User: The target is a LysR family transcriptional regulator from Paenibacillaceae, perhaps only one domain of it. LysR-type proteins are bacterial regulators that bind DNA. The starting binder is an antibody Fv, a heavy-chain and a light-chain variable domain.
Target sequence: MSIWLIGSLEGGYFVELRQLEYFIQICKSGSFTKAKEELGVTQPTLSQQIRVLEDENNIPLFDRVNRGVEVTEAGKVLLNKGNAIMELLEEVRNEIHNRRHKTIESISIGC
Starting binder: VH: QVQLQQSGPEVVKPGASVKMSCKASGYSFVLFNIHWVRQKPGQGLDWIGYIRPYDGKADYDEKFKGKATLTSDTSTSTAYMELSSLRSEDTAVYYCARTHPDDYDIIAFAYWGQGTLVTVSS VL: DIVMTQSPDSLAVSLGERVTMNCKSSQSLLDSDDGNNYLAWYQQKPGQSPKLLIYWASTRASGVPDRFSGSGSGTDFTLTISSVQAEDVAVYYCQQSYDGITFGGGTKLEIK

Predicted starting complex, target first:
């Protein structure tokens, strides 16, 4: 399920969760080709989303010097903080899941 | 709509320096490197180097180290190449070029300037 | 340094003929991690800047006619024009981007 990060109507957020997932996967995989396979998307789709992210912030996240992926200093910041964001989202998901289980068990017992 | 517009032809004497420009439009200048390529009269293409506008890093093919200096000005979206200590064998057309827009793994030049002719004559 | 060798240096063909020209690299251009060959082809018509035709050995760039195709892998690559037209008179260059950037010496195509 795509979680739409509510950017402000005027661009209060500089990254969408999908773009962040794509960016992290590209860094992890070391190439756009490998990342598209892991994500189950086309390479034009992947490149397009990273392009939008870089254009909206006017800051390159990858260098385009030789074959392969080199992450810029701005990209390293996004990678480090992006990983922390994704960990927090997983913690939220887990906490909500645990409350669902507790609620279901309470209803079953109270009946 | 990506356009690279280069400065006009130069005629210079041996020993002089020349600085040419490559003005970019139709895209975010800081997001793409500008590469430079030499073509001597009647000959093929030689890669010179690139400039990274984001932080000003440049890198050069070994035979152009000390000959070419690459810079950029992000406020005017313009890349520059300075050639020093010119000799007659430096007479050539010099192109600026940018890579394909839709793939980060491709170093293939989809956009080219019109070229700047530098003529070194005694 | 990866040396790029093109052959033939020049050729002349009749309109409508099929043309092949070759590009050899001194090292493999195939990246085993992503499966891509880092080889591009350019067309340069007289008095004009180079124009990208093919990248990744076989992917046609936008706006390039279907009669142009690239093939090959590793060290041996071919550019094919299936039915040569008058506007195809040009010099054709291959270029590697596997390690640094180097161009081949070119193949000049003429019409008889």
């Amino acid at each position: 399920m795509s979680i739409w990060l509510i950017g402000s109507l005027e661009g209060g957020y500089f990254v969408e969760l999908r773009q962040l997932e794509y960016f992290i996967q590209i860094c992890k995989s070391g190439s756009f080709t490998k990342a598209k396979e892991e994500l189950g998307v086309t390479q034009p789709t992947l490149s397009q989303q990273i392009r939008v992210l870089e254009d909206e912030n006017n800051i390159p996240l990858f260098d385009r010097v030789n074959r392969g992926v080199e992450v810029t200093e701005a990209g390293k910041v996004l990678l480090n903080k992006g990983n922390a964001i994704m960990e927090l989202l997983e913690e939220v998901r887990n906490e909500i899941h645990n409350r669902r289980h507790k609620t279901i068990e309470s209803i079953s017992i109270g009946c | 709509q990506v356009q690279l517009q280069q400065s006009g032809p130069e005629v210079v004497k041996p020993g002089a320096s020349v600085k040419m420009s490559c003005k970019a439009s139709g895209y975010s200048f800081v997001l793409f490197n500008i590469h430079w390529v030499r073509q001597k009269p009647g000959q093929g293409l030689d890669w010179i180097g690139y400039i990274r506008p984001y932080d000003g890093k440049a890198d050069y093919d070994e035979k152009f180290k000390g000959k070419a200096t690459l810079t950029s000005d992000t406020s005017t979206s313009t890349a520059y190449m300075e050639l020093s200590s010119l000799r007659s064998e430096d007479t050539a057309v010099y192109y600026c070029a940018r890579t394909h827009p839709d793939d980060y793994d491709i170093i293939a030049f989809a956009y080219w300037g019109q070229g700047t002719l530098v003529t070194v004559s005694s | 340094d990866i040396v790029m060798t093109q052959s033939p240096d020049s050729l002349a063909v009749s309109l409508g003929e099929r043309v092949t020209m070759n590009c050899k690299s001194s090292q493999s251009l195939l990246d085993s991690d992503d499966g891509n060959n880092y080889l591009a082809w350019y067309q340069q018509k007289p008095g004009q800047s180079p124009k990208l035709l093919i990248y990744w050995a076989s992917t046609r760039a936008s706006g390039v006619p279907d009669r142009f195709s690239g093939s090959g892998s590793g060290t041996d690559f071919t550019l094919t024009i299936s039915s040569v037209q008058a506007e195809d008179v040009a010099v054709y260059y291959c270029q590697q981007s596997y390690d640094g950037i180097t161009f081949g010496g070119g193949t000049k195509l003429e019409i008889k």
Where does the binder sit?

Model: On a patch built from helix residues such as Phe32, Arg51 and Glu54, strand residues Asp63, Arg64 and Val65, and loop residues including Asn58, Pro60 and Arg67. It mixes greasy spots with many charges. Heavy-chain Tyr104 is the hub, and light-chain Tyr38 and Tyr98 cover target Arg67. Binder residues are numbered straight along each chain. Structures and outcomes here are all computed, not measured: a structure prediction model scores each interface, and those scores decide which design ranks higher.

User: Take heavy-chain Y54L + P101L, in the second and third binding loops. What happens?

Model: The modelled interface deteriorates. Leu54 still rests on target Ile59 and Pro60, as Tyr54 did. Leu101 keeps the backbone hydrogen bond to Arg51 and even adds side-chain contact with it. The contacts don't explain the loss, and the starting design stays the best design so far.

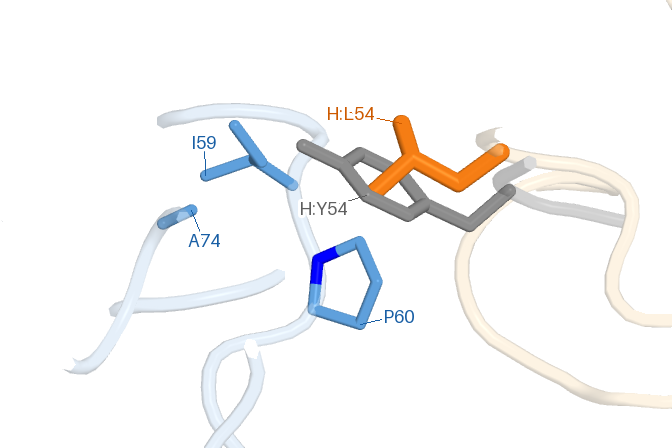
Heavy-chain Y54L near target Ile59, Pro60 and Ala74, with the old side chain in gray, the new one in orange and target residues in blue. Only one of the repeated predictions is pictured each time, with dashes for its possible hydrogen bonds; only those that persist from model to model count as bonds in the text.

User: And heavy-chain N33G + Y54F?

Model: This variant is predicted to weaken binding. Asn33, in the first loop, uses its side chain to hydrogen-bond the backbone of target Arg64; Gly33 has no side chain to do so, which may be part of the cost. Phe54 keeps Tyr54's packing on Ile59 and Pro60. Elsewhere, heavy-chain Leu31 loses its backbone hydrogen bond to Arg64, and Phe32 loses Arg51. The best design so far is unchanged.

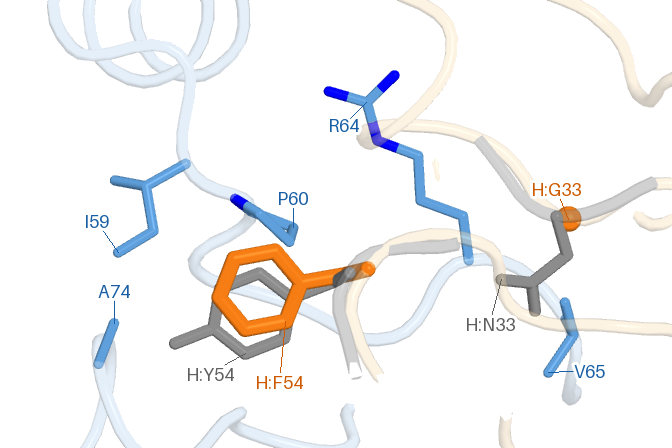
Heavy-chain Y54F and N33G near target Ile59, Pro60, Arg64, Val65 and Ala74.

User: What about a larger residue in the first loop, heavy-chain L31F + Y54F?

Model: Again the modelled interface deteriorates. Phe31 keeps everything Leu31 had: packing on target Glu54, Asp55, Asn58, Ile59 and Pro60, plus the backbone bond to Arg64. Phe54 touches only Pro60, and neighbouring Val30 loses Asn58. Phenylalanine's extra bulk at 31 may fit less comfortably, but these small shifts don't settle it. Neither substitution is kept.

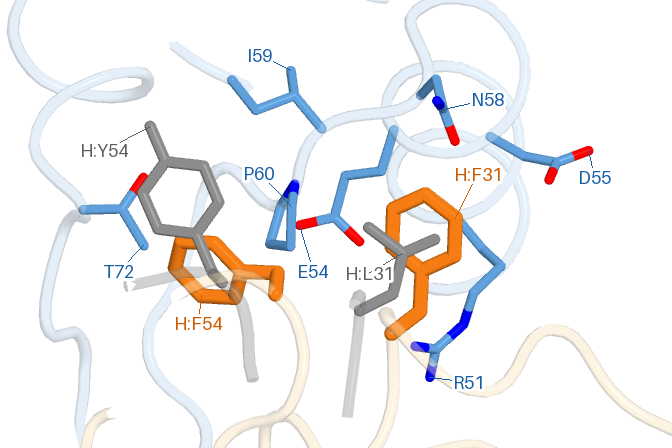
Heavy-chain L31F and Y54F near target Arg51, Glu54, Asp55, Asn58, Ile59, Pro60 and Thr72.

User: Now the hub itself: heavy-chain I34M + Y104R.

Model: Predicted binding weakens. Residue 34 has no steady target contact before or after. Tyr104, in the third loop, packs across Phe32, Ser47, Ile50, Arg51, Glu54, Phe62 and Arg64 and hydrogen-bonds several of them. Arg104 keeps Phe32 and forms a salt bridge with Glu54, but sits close to Arg51, where two positive charges probably repel. The starting design remains the one to beat.

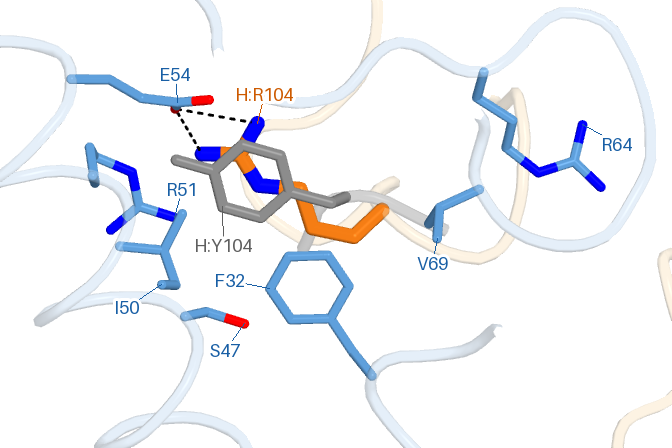
Heavy-chain Y104R near target Phe32, Ser47, Ile50, Arg51, Glu54, Arg64 and Val69.

User: Heavy-chain L31R with light-chain Y38A?

Model: The modelled interface deteriorates badly. Leu31 had packed along Glu54 to Pro60, and light-chain Tyr38 on Arg67. The model places neither Arg31 nor Ala38 reliably, so there are no dependable new contacts to read, and the cause can't be assigned to either substitution. Both are dropped.

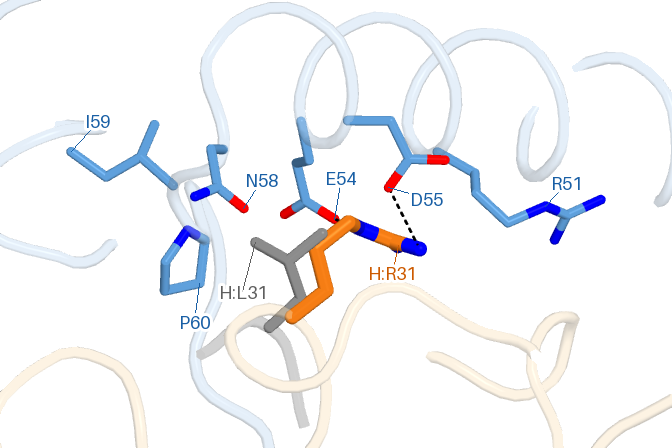
Heavy-chain L31R near target Arg51, Glu54, Asp55, Asn58, Ile59 and Pro60.

User: Heavy-chain R52E with light-chain S97T?

Model: This one is predicted to weaken binding. Arg52, in the second loop, forms a salt bridge with target Asp63. Glu52 has no steady contact, plausibly because its negative charge is repelled by the aspartate. Light-chain Ser97 only grazes Arg67, whereas Thr97 gains a backbone hydrogen bond to Asn66, not enough to rescue the pair. The best design so far stands.

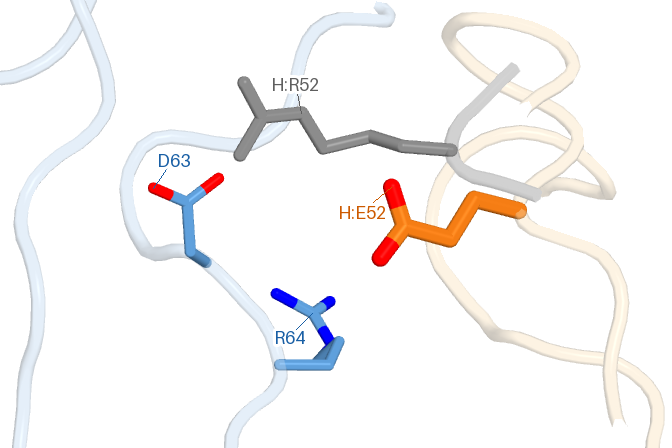
Heavy-chain R52E near target Asp63 and Arg64.

User: Heavy-chain S28N + T99D?

Model: The modelled interface improves, and both substitutions are carried forward. Ser28, at the edge of the first loop, made only marginal contact with target Asp55 and Asn58; Asn28 hydrogen-bonds Asn58. Thr99, in the third loop, had no steady contact, and Asp99 comes just within reach of Arg64. The added polar and acidic groups probably suit these neighbours, though the two effects aren't separated.

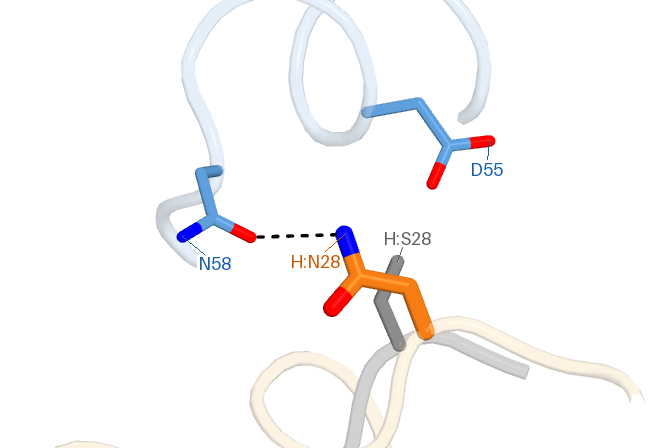
Heavy-chain S28N near target Asp55 and Asn58.

User: Starting from that design, heavy-chain N28R with light-chain Y38W?

Model: Predicted binding weakens, although the contacts look richer. Arg28 keeps the hydrogen bond to Asn58 and adds packing on Asp55 and a bond to its backbone. Light-chain Trp38 still packs on Arg67, as Tyr38 did. Nothing in the contacts explains the drop. Asn28 and Tyr38 stay.

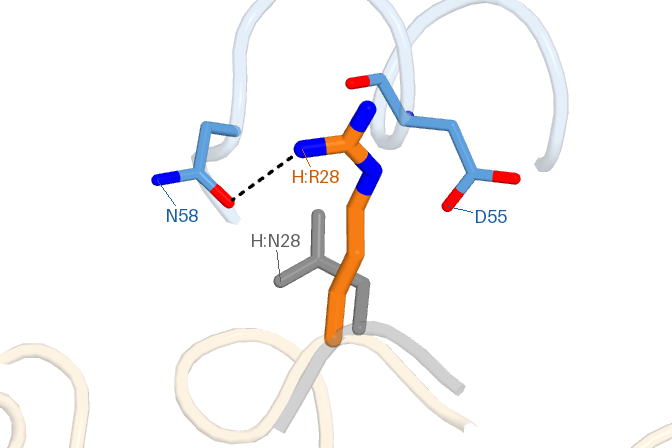
Heavy-chain N28R near target Asp55 and Asn58.

User: Heavy-chain V30I with light-chain Y38A?

Model: The modelled interface deteriorates. Ile30 packs on target Asn58 just as Val30 did. Light-chain Ala38, however, has no steady contact, so Tyr38's packing on Arg67 is gone. Losing that aromatic ring is the likelier cause, though the pair was tried together. New light-chain contacts with Ser31, Lys34 and Gln43 don't make up for it, and the best design so far is unchanged.

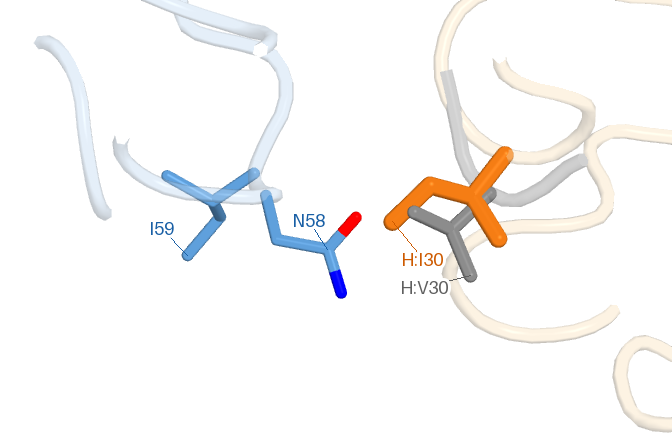
Heavy-chain V30I near target Asn58 and Ile59.

User: Heavy-chain Y54S + Y104F?

Model: There is next to no change in predicted binding, so the best design so far is kept. Ser54 holds on to Pro60 but loses Ile59. Phe104 gives up Tyr104's side-chain hydrogen bonds to Arg51 and Glu54 and its contact with Phe62, yet still packs on Phe32, Ser47, Ile50, Arg51, Glu54 and Arg64. That suggests the aromatic ring matters more here than the hydroxyl.

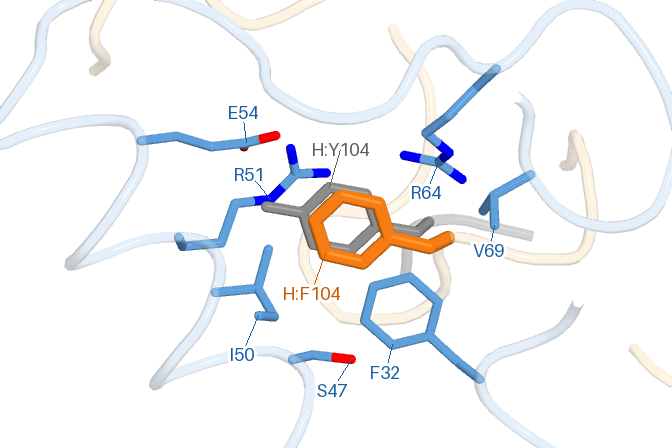
Heavy-chain Y104F near target Phe32, Ser47, Ile50, Arg51, Glu54, Arg64 and Val69.

User: Heavy-chain V30D + I107S?

Model: A severe deterioration of the modelled interface. Val30 packed on target Asn58, which Asp30 merely brushes. Ile107, in the third loop, packed on Val65, and Ser107 makes no steady contact. Tyr104 also loses Arg51. Replacing two greasy side chains with polar ones probably costs packing, but the shares can't be divided. Neither is retained.

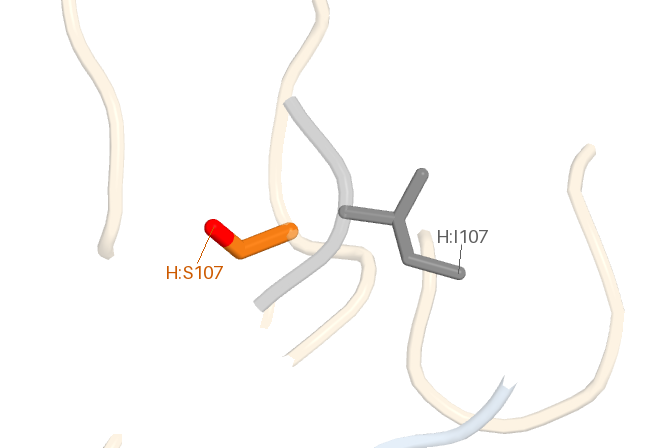
Heavy-chain I107S, with the old binder laid onto the new pose; no target residue is close enough to be drawn.

User: Heavy-chain D103E with light-chain Y98L?

Model: Predicted binding stays about level, and the best design so far keeps its place. Asp103 made marginal contact with target Gln43 and Arg64; Glu103 grazes only Gln43. Light-chain Tyr98 packed on Arg67 and hydrogen-bonded it through both backbone and side chain. Leu98 retains just the packing, which may be what counts most there.

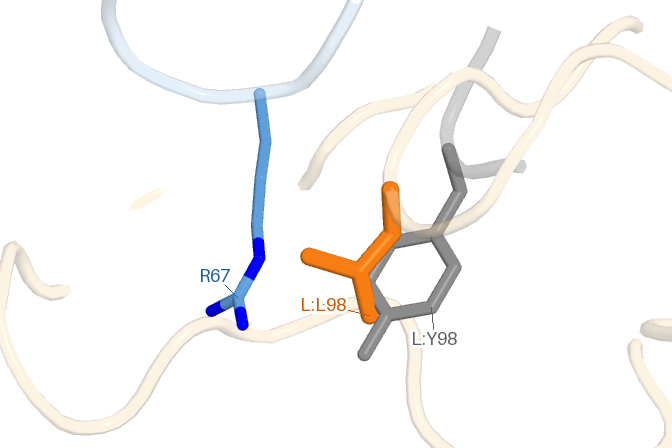
Light-chain Y98L near target Arg67.

User: Two arginines at once, heavy-chain L31R + Y104R?

Model: This variant is predicted to weaken binding greatly. Arg31 forms salt bridges with Glu54 and Asp55, but lies near the like-charged Arg51 and gives up Leu31's packing on Ile59 and Pro60. Arg104 bridges to Glu54 and still touches Phe32, while Tyr104's packing on Ser47, Ile50 and Arg51 disappears. New salt bridges apparently don't repay the lost packing. Leu31 and Tyr104 remain.

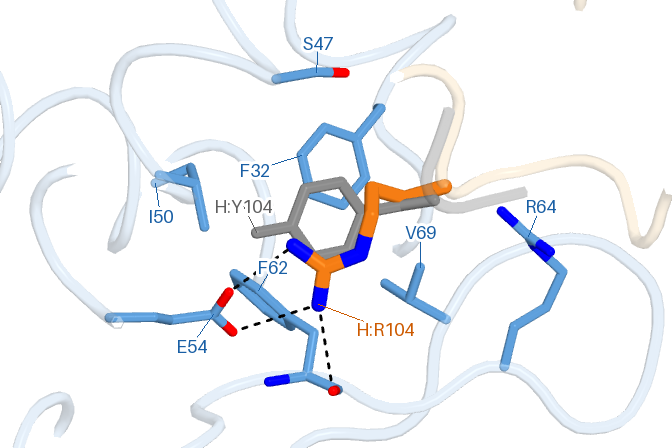
Heavy-chain Y104R near target Phe32, Ser47, Ile50, Glu54, Phe62, Arg64 and Val69.

User: Heavy-chain Y54I + Y104Q?

Model: The modelled interface deteriorates. Ile54 preserves the packing on Ile59 and Pro60. Gln104 only skims Gln43, Pro44 and Arg51, where Tyr104 had covered a broad surface; without an aromatic ring it probably can't fill that space. Heavy-chain Asp105 gains a salt bridge with Arg64, but the best design so far still leads.

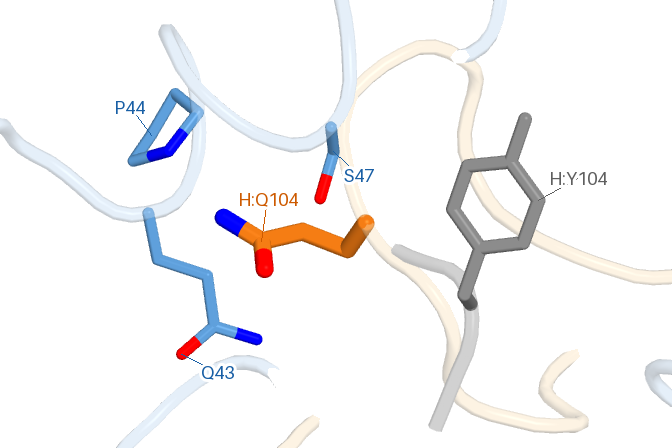
Heavy-chain Y104Q near target Gln43, Pro44 and Ser47, with the old binder laid onto the new pose.

User: Heavy-chain A108V with light-chain D99E?

Model: Predicted binding strengthens greatly, and both substitutions are carried forward. Yet heavy-chain residue 108 has no steady target contact before or after, and light-chain Glu99 barely reaches Asn66, which Asp99 did not. The visible gains are elsewhere: heavy-chain Tyr54 packs on and hydrogen-bonds Asp63, and light-chain Ser97 forms a backbone hydrogen bond to Asn66. Tyr50 loses Val65. The direct contacts don't account for so large a gain, nor show which substitution matters.

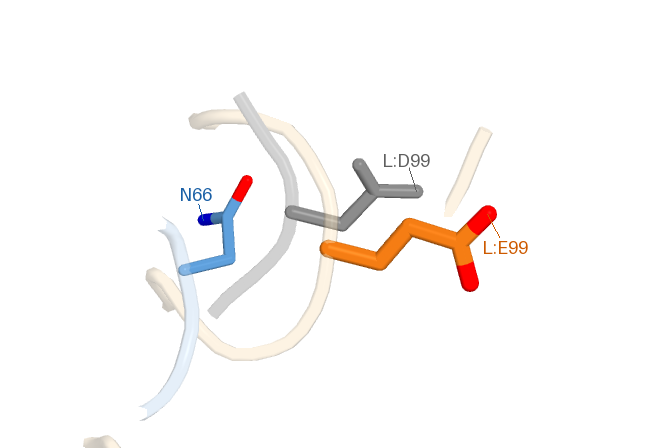
Light-chain D99E near target Asn66.

User: On that new design, heavy-chain D99G with light-chain S97V?

Model: The modelled interface deteriorates. Heavy-chain Asp99 now has a full salt bridge with target Arg64, and Gly99 has no charge to replace it, a likely part of the loss. Light-chain Val97 loses Ser97's backbone hydrogen bond to Asn66, and Tyr54 lets go of Asp63. Both original residues stay.

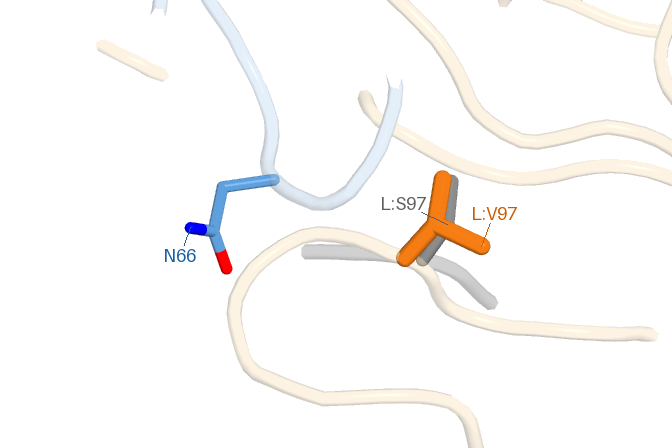
Light-chain S97V near target Asn66.

User: Heavy-chain D105T with light-chain G100L?

Model: Predicted binding weakens. Asp105, in the third loop, packs on target Ser31, Phe32 and Gly68 and hydrogen-bonds Phe32, Thr33 and Gly68. Thr105 keeps only the packing on Phe32, perhaps because it lacks aspartate's charged group. Light-chain Leu100 loses Gly100's backbone hydrogen bond to Asn66, and Tyr54 again loses Asp63. The best design so far is unchanged.

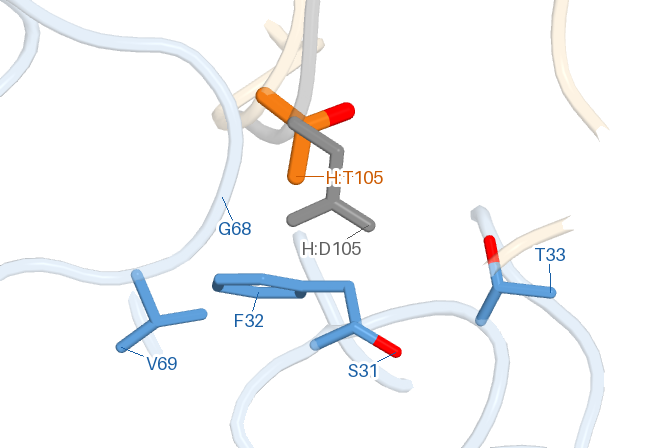
Heavy-chain D105T near target Ser31, Phe32, Thr33, Gly68 and Val69.

User: So which design comes out on top?

Model: The one carrying heavy-chain S28N + T99D + A108V and light-chain D99E. Its interface is predicted with confidence and ranks far above the start, though whether it really binds is unknown.
Final binder: VH: QVQLQQSGPEVVKPGASVKMSCKASGYNFVLFNIHWVRQKPGQGLDWIGYIRPYDGKADYDEKFKGKATLTSDTSTSTAYMELSSLRSEDTAVYYCARDHPDDYDIIVFAYWGQGTLVTVSS VL: DIVMTQSPDSLAVSLGERVTMNCKSSQSLLDSDDGNNYLAWYQQKPGQSPKLLIYWASTRASGVPDRFSGSGSGTDFTLTISSVQAEDVAVYYCQQSYEGITFGGGTKLEIK

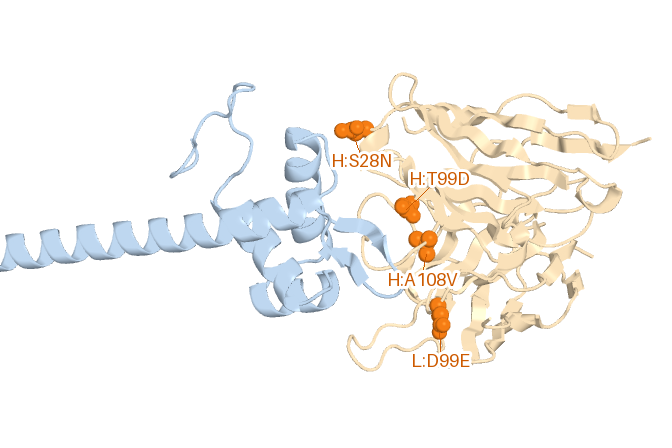
The whole final complex, with the target in pale blue, the binder in pale orange and the side chains that differ from the start as orange spheres.

User: What does this target want from a binder?

Model: The predictions favor an aromatic side chain at heavy-chain 104, over Phe32, Ile50 and Arg51: phenylalanine roughly holds level, while arginine and glutamine appear only in variants that lose. They favor leucine at heavy-chain 31, where arginine twice accompanies a severe loss, and greasy residues at 30 and 107.

Charges should be matched. Heavy-chain Arg52 suits Asp63, Asp99 suits Arg64, and Asp105 suits the polar edge around Thr33. Avoid placing positive charge beside Arg51 or negative charge beside Asp63.

On the light chain, keep an aromatic at 38 over Arg67, since alanine loses both times; tryptophan also loses, but alongside another substitution. Residue 98 seems more tolerant. Ser97 and Gly100 are worth keeping for their backbone bonds to Asn66.

Some doubt remains. Heavy-chain Asn28 looks better than serine or arginine, and no replacement for Tyr54 brings a gain, but every substitution was tried in a pair. The largest gain, from A108V with light-chain D99E, is also the least explained, a reminder that counting contacts doesn't always foretell the prediction.